Scientist: The target is a Bacteroidota protein containing the core domain of the adaptor protein ClpS.

Target sequence: MDLNPEEQEIGKVDVLASKEHQIILHNDDVNTFDHVINCLIRYCEHTLEQAEQCAYIVHYKGKCVVKTGSFEDLEPRCTSLLKAGLSAELV

Starting nanobody sequence: EVQLVESGGGLVQPGRSLTLSCAASGFSINSLAMGWYRQAPGKQRELVAAIFRGYPQYADSVKGRFTISRDNAKNSIYLQMNSLRPEDTALYYCAATKAGREEPDYWGQGTQVTVSS

Colleague: Every structure and binding outcome here is predicted, with none of it measured.

Scientist: Is Q57K, in the binder's CDR2, a neutral change as far as binding goes? I'm numbering sequentially along each chain.

Colleague: No, it's predicted to be highly detrimental. Q57 rests against target Y60, whereas the mutant, with its longer, positively charged lysine, has no reliable placement. The contacts don't reveal why it fails in this sequence.

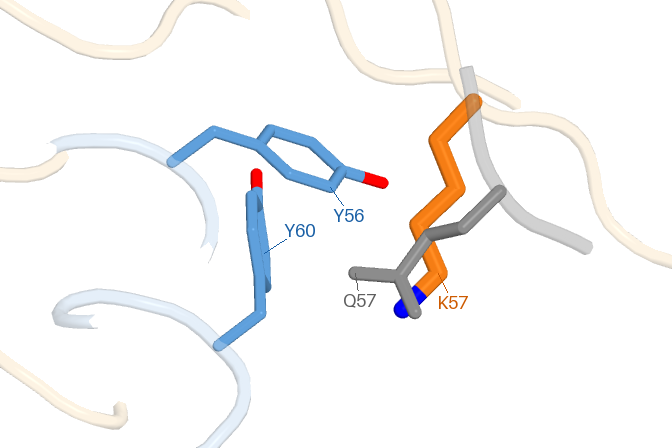
Q57K is shown with the old side chain in gray, the new one in orange, and target Y56 and Y60 in blue. In every panel, a dashed line is a polar contact in that particular model; only those that persist from model to model count as bonds in the text.

Scientist: Is binding diminished in the neighboring P56I mutant?

Colleague: Yes, predicted binding is greatly diminished. Binder P56 only grazes target Y56, yet with isoleucine the complex becomes uncertain. Proline restricts the backbone, so it may help shape CDR2.

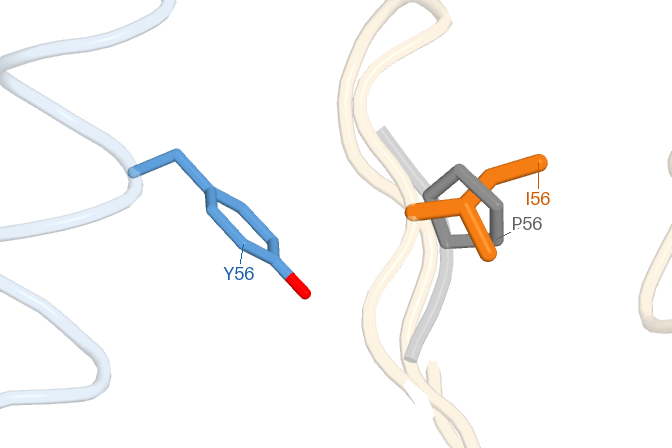
P56I is shown beside target Y56.

Scientist: Does R101G, in CDR3, enhance binding?

Colleague: No, it sharply reduces computed binding. Binder R101 lies against D29 in a target loop, and the mutant can't be placed with confidence. Glycine removes a positive charge near that aspartate and loosens the backbone, and either could matter.

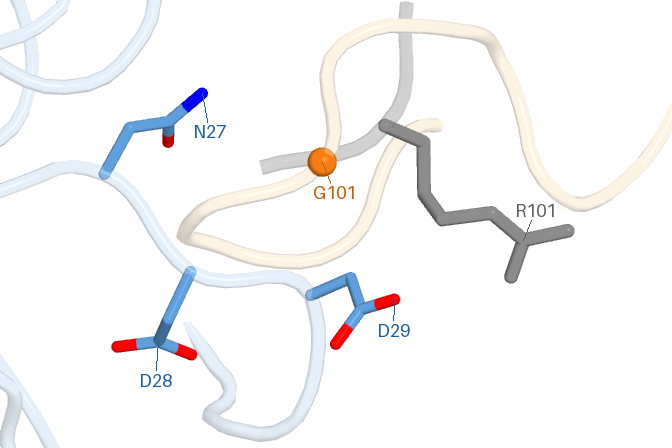
R101G is shown with target N27, D28 and D29.

Scientist: Does Q57Y reduce the binder's affinity?

Colleague: Yes, predicted affinity falls steeply. Glutamine's contact with target Y60 gives way to an unresolved binding mode. A rigid aromatic ring may fit poorly beside that tyrosine.

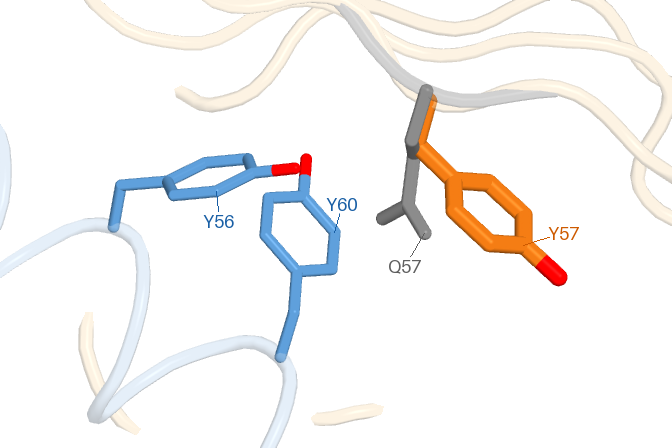
Q57Y is overlaid on the parent's pose near target Y56 and Y60.

Scientist: Does A99V, in CDR3, leave binding intact?

Colleague: No, it severely impairs modelled binding. Binder A99 sits against target T32 and F33, and valine yields no dependable arrangement. Its branching right beside the backbone may be awkward here.

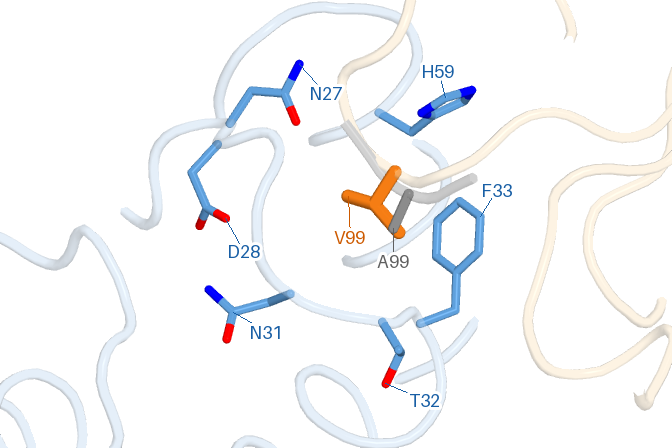
A99V is shown among target N27, D28, N31, T32, F33 and H59.

Scientist: Would Y55L, in CDR2, be preferred over the parent sequence for engaging the target?

Colleague: Yes, it's predicted to bind better, and it becomes the parent sequence. Tyrosine hydrogen-bonds to the backbone of target E49 and contacts target E52, Q53 and Y56. Leucine keeps only the packing against Y56. A smaller hydrophobic side chain may sit more comfortably on that helix, though the contacts alone don't explain the gain.

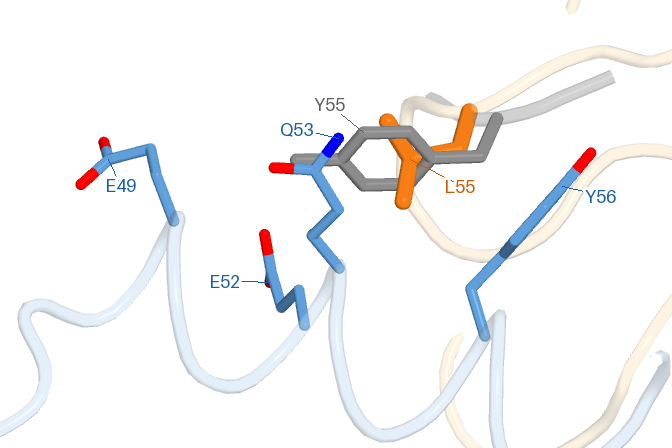
Y55L is shown with target E49, E52, Q53 and Y56.

Scientist: With L55 in place, is L32N in CDR1 a neutral change?

Colleague: No, it's expected to be very detrimental. Binder L32 only brushes target F33, but asparagine leaves the binder without a convincing position. The leucine may support the binder's own loops in a way a polar amide cannot.

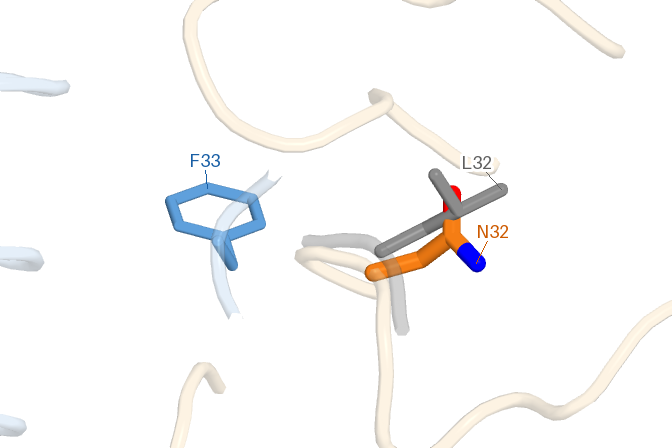
L32N is superimposed on the parent's pose beside target F33.

Scientist: Is binding diminished with L32P?

Colleague: Yes, drastically, according to the prediction. In place of leucine's light touch on target F33, there is no trustworthy interface. Proline removes a backbone hydrogen-bond donor and may distort CDR1.

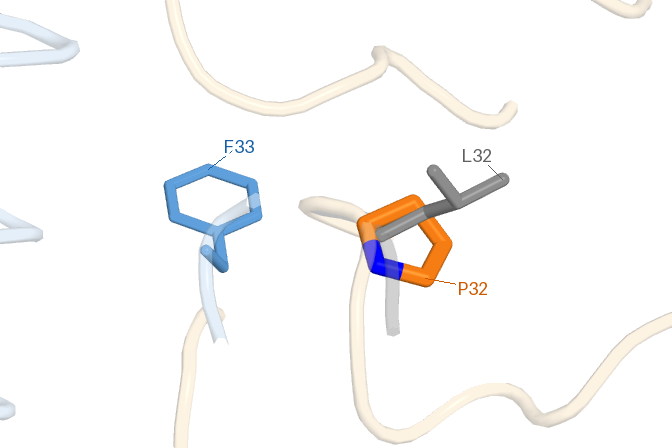
L32P is laid onto the parent's pose near target F33.

Scientist: Does G100Y, in CDR3, enhance binding?

Colleague: No, it greatly reduces predicted binding. The backbone of binder G100 hydrogen-bonds to target N27 and H59, while the mutant's placement is uncertain. Glycine probably permits a close approach or a backbone turn that tyrosine cannot match.

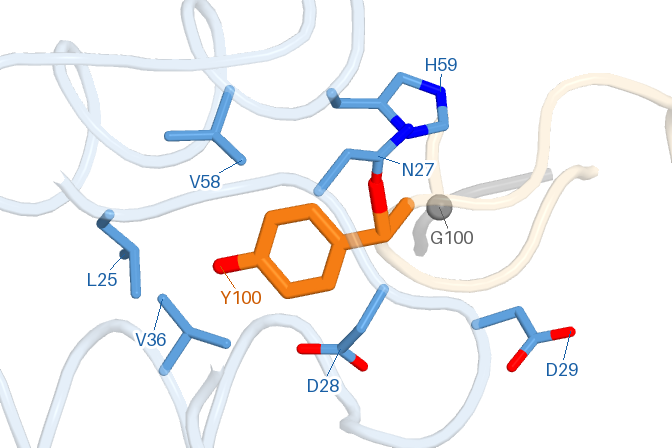
G100Y is shown with surrounding target residues, including N27, D29, V58 and H59.

Scientist: Does S31L, in CDR1, reduce affinity?

Colleague: Yes, computed affinity drops a long way. Binder S31 makes glancing contact with target F33 and D34, and no clear complex emerges with leucine. A small polar group may suit the neighborhood of that aspartate better than a bulky hydrocarbon.

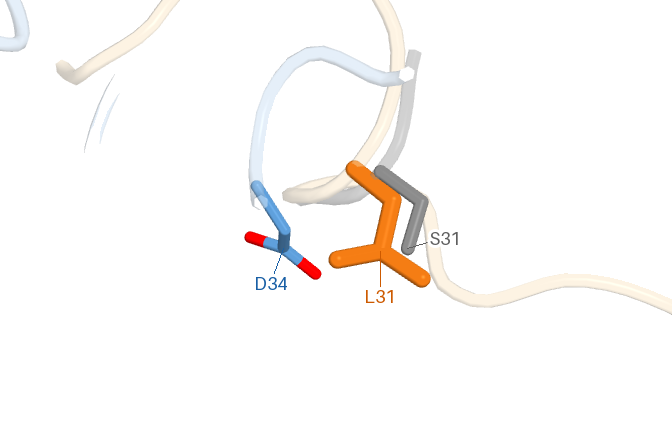
S31L is overlaid on the parent's pose beside target D34.

Scientist: Does R101E leave binding intact?

Colleague: No, it's predicted to impair binding badly. In this parent sequence, R101 just reaches target D29 and H59, and the mutant has no reliable fit. Reversing the charge could cause repulsion from target D28 and D29.

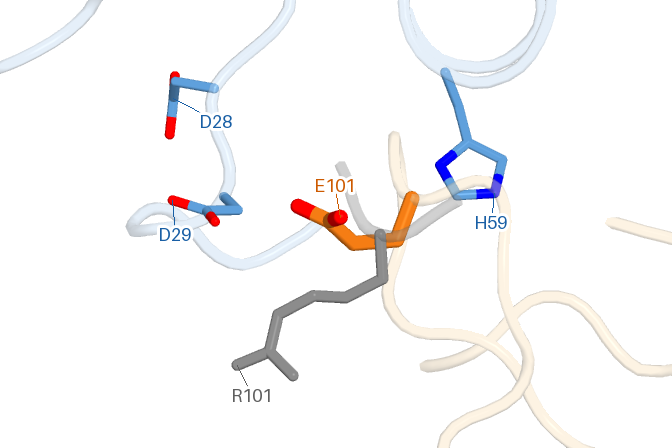
R101E is superimposed on the parent's pose with target D28, D29 and H59.

Scientist: Would T97V, in CDR3, be preferred over the parent sequence?

Colleague: No, the parent is modelled to bind far better. Binder T97 skims target F33 and H59, whereas the valine mutant can't be positioned with any certainty. The side chains are similar in size, which suggests that threonine's polarity matters.

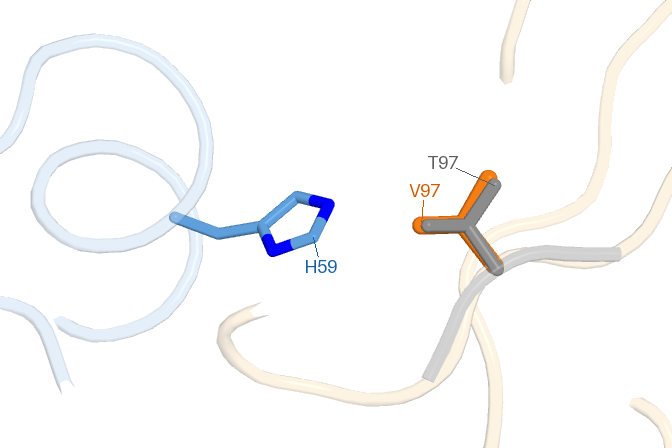
T97V is laid onto the parent's pose near target H59.

Scientist: Is L32F neutral for binding?

Colleague: No, the prediction is strongly unfavorable. Leucine's marginal contact with target F33 gives way to another uncertain complex. With asparagine, proline and phenylalanine all faring poorly, binder position 32 seems to need leucine's shape as well as its hydrophobicity.

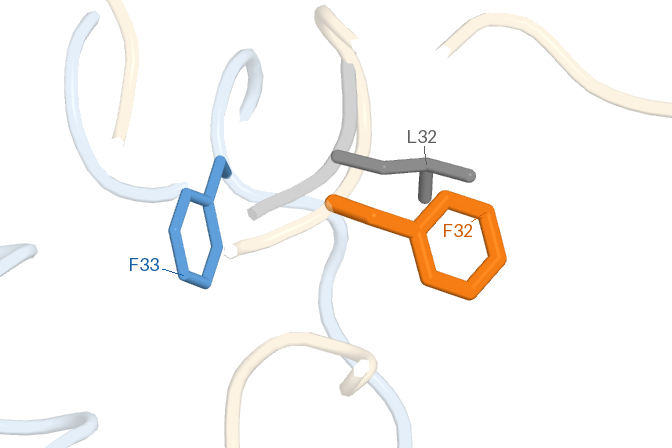
L32F is shown beside target F33.

Scientist: Is binding diminished in the Q57S mutant?

Colleague: Yes, it's predicted to be much weaker. Glutamine packs against target Y60, while serine loses that contact and only grazes target Y56. It is probably too short to reach the Y60 ring.

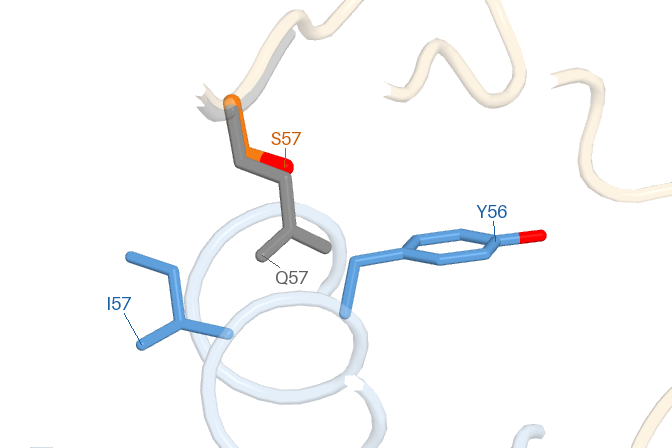
Q57S is shown with target Y56 and I57, with the parent binder laid onto the mutant's pose.

Scientist: Does A99F enhance binding?

Colleague: Yes, it enhances predicted binding and joins L55 in the parent sequence. Phenylalanine keeps alanine's contacts with target T32 and F33 and adds target D28, N31, V36, V58 and H59. Its flat ring appears to fill a partly hydrophobic pocket between the loop and helices, reaching where valine could not. Elsewhere, binder Q57 gains packing against target Y56 and binder T97 against target H59, while binder F52 loses contact with target A55.

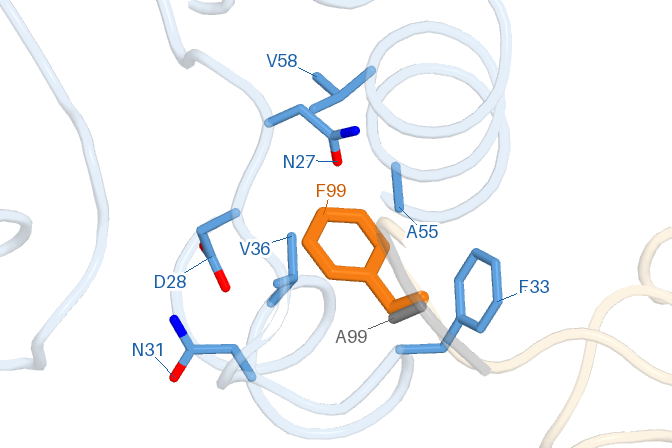
A99F is shown among target N27, D28, N31, F33, V36, A55 and V58.

Scientist: Does T97Q reduce the affinity of that parent sequence?

Colleague: No, predicted affinity stays about the same, and T97 is retained. Both side chains lie against target H59. The backbone of binder P56 gains a hydrogen bond to target Y56, but binder Q57 loses its packing there, and binder G100 loses its bond to target N27. Those changes may cancel out.

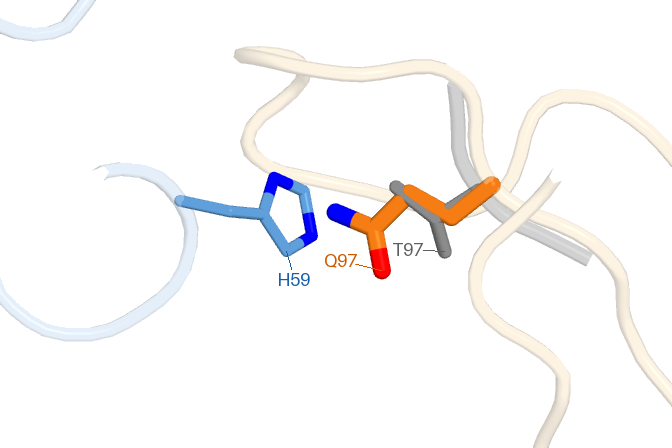
T97Q is shown beside target H59.

Scientist: Does R101G leave binding intact now that L55 and F99 are present?

Colleague: No, it still impairs modelled binding, though less severely than before. Arginine lightly touches target D29 and H59, and glycine keeps only the brush with H59. So little contact is lost that charge attraction or loop stiffness seems the likelier explanation.

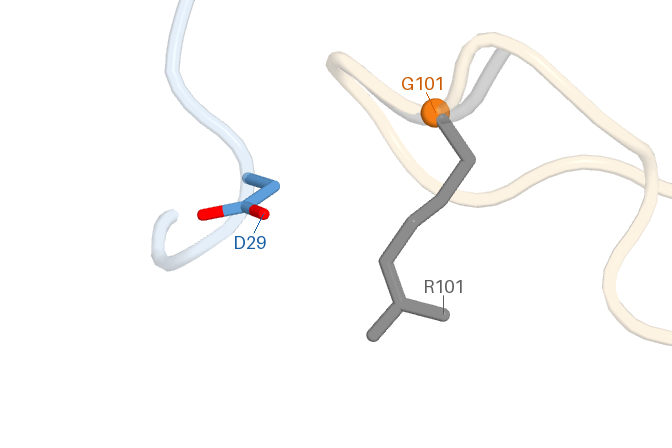
R101G is shown near target D29.

Scientist: Would Q57K be preferred over the current parent sequence?

Colleague: Yes, here it's predicted to bind better, and it is carried forward. Glutamine both packs against and hydrogen-bonds to target Y56 and Y60. Lysine keeps just the Y60 packing, while the backbone of binder P56 gains a hydrogen bond to target Y56. The same mutation fares very poorly in the starting sequence, so L55, F99 or both may seat the binder in a way that lets lysine's long chain lie along the ring.

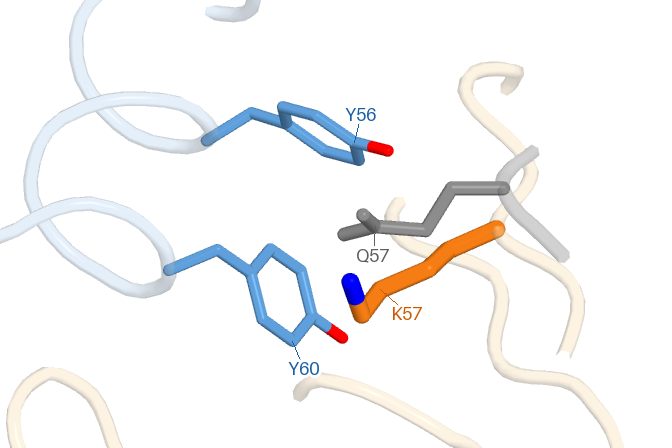
Q57K is shown with target Y56 and Y60.

Scientist: Is F99D a neutral change?

Colleague: No, it's computed to be highly detrimental. Phenylalanine makes broad contact, including with target F33, V36 and V58, and aspartate leaves no credible binding mode. It would probably underfill the pocket and put a negative charge near target D28.

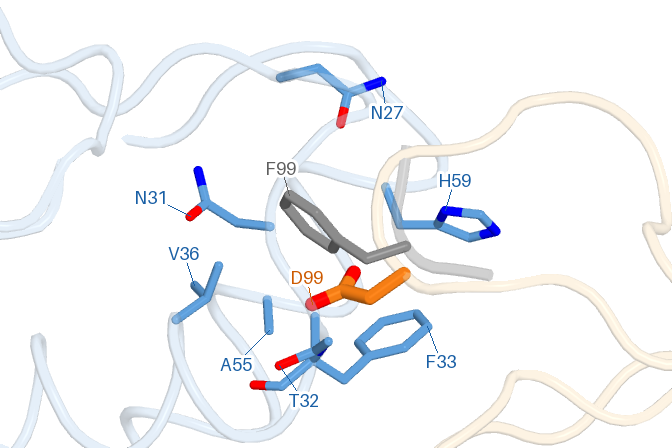
F99D is overlaid on the parent's pose among target residues including N31, F33, V36 and H59.

Scientist: Which sequence comes out best overall?

Colleague: The one carrying Y55L, Q57K and A99F. It has a confidently modelled interface and is predicted to bind far better than the start.

Final sequence: EVQLVESGGGLVQPGRSLTLSCAASGFSINSLAMGWYRQAPGKQRELVAAIFRGLPKYADSVKGRFTISRDNAKNSIYLQMNSLRPEDTALYYCAATKFGREEPDYWGQGTQVTVSS

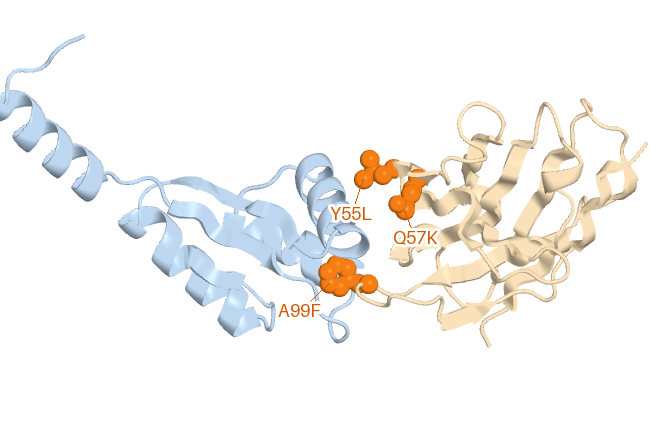
The whole final complex is shown with the target in pale blue, the binder in pale orange, and the side chains from Y55L, Q57K and A99F as orange spheres.

Scientist: What does this target want from a binder?

Colleague: In CDR3, the predictions favor a large hydrophobic ring at 99, reaching toward target F33, V36, V58 and H59, followed by glycine at 100, whose backbone bonds to target N27 and H59. They also favor arginine at 101 near the target's acidic loop, and a polar threonine or glutamine at 97.

In CDR2, they favor leucine at 55 and proline at 56 against target Y56, and a long, flexible side chain at 57 against target Y60. Lysine is preferred there with L55 and F99 present. Binder A33 and F52 cover target F33, with F52 also reaching target I37, E52 and Y56, and binder R53 forms salt bridges with target D34 and E52, although no mutant tests those binder positions.

The predictions argue against valine or aspartate at 99, bulk at 100, glycine or a negative charge at 101, valine at 97, and serine or tyrosine at 57. They also favor keeping S31 and L32 in CDR1, where every replacement tried is costly despite how little those residues touch the target.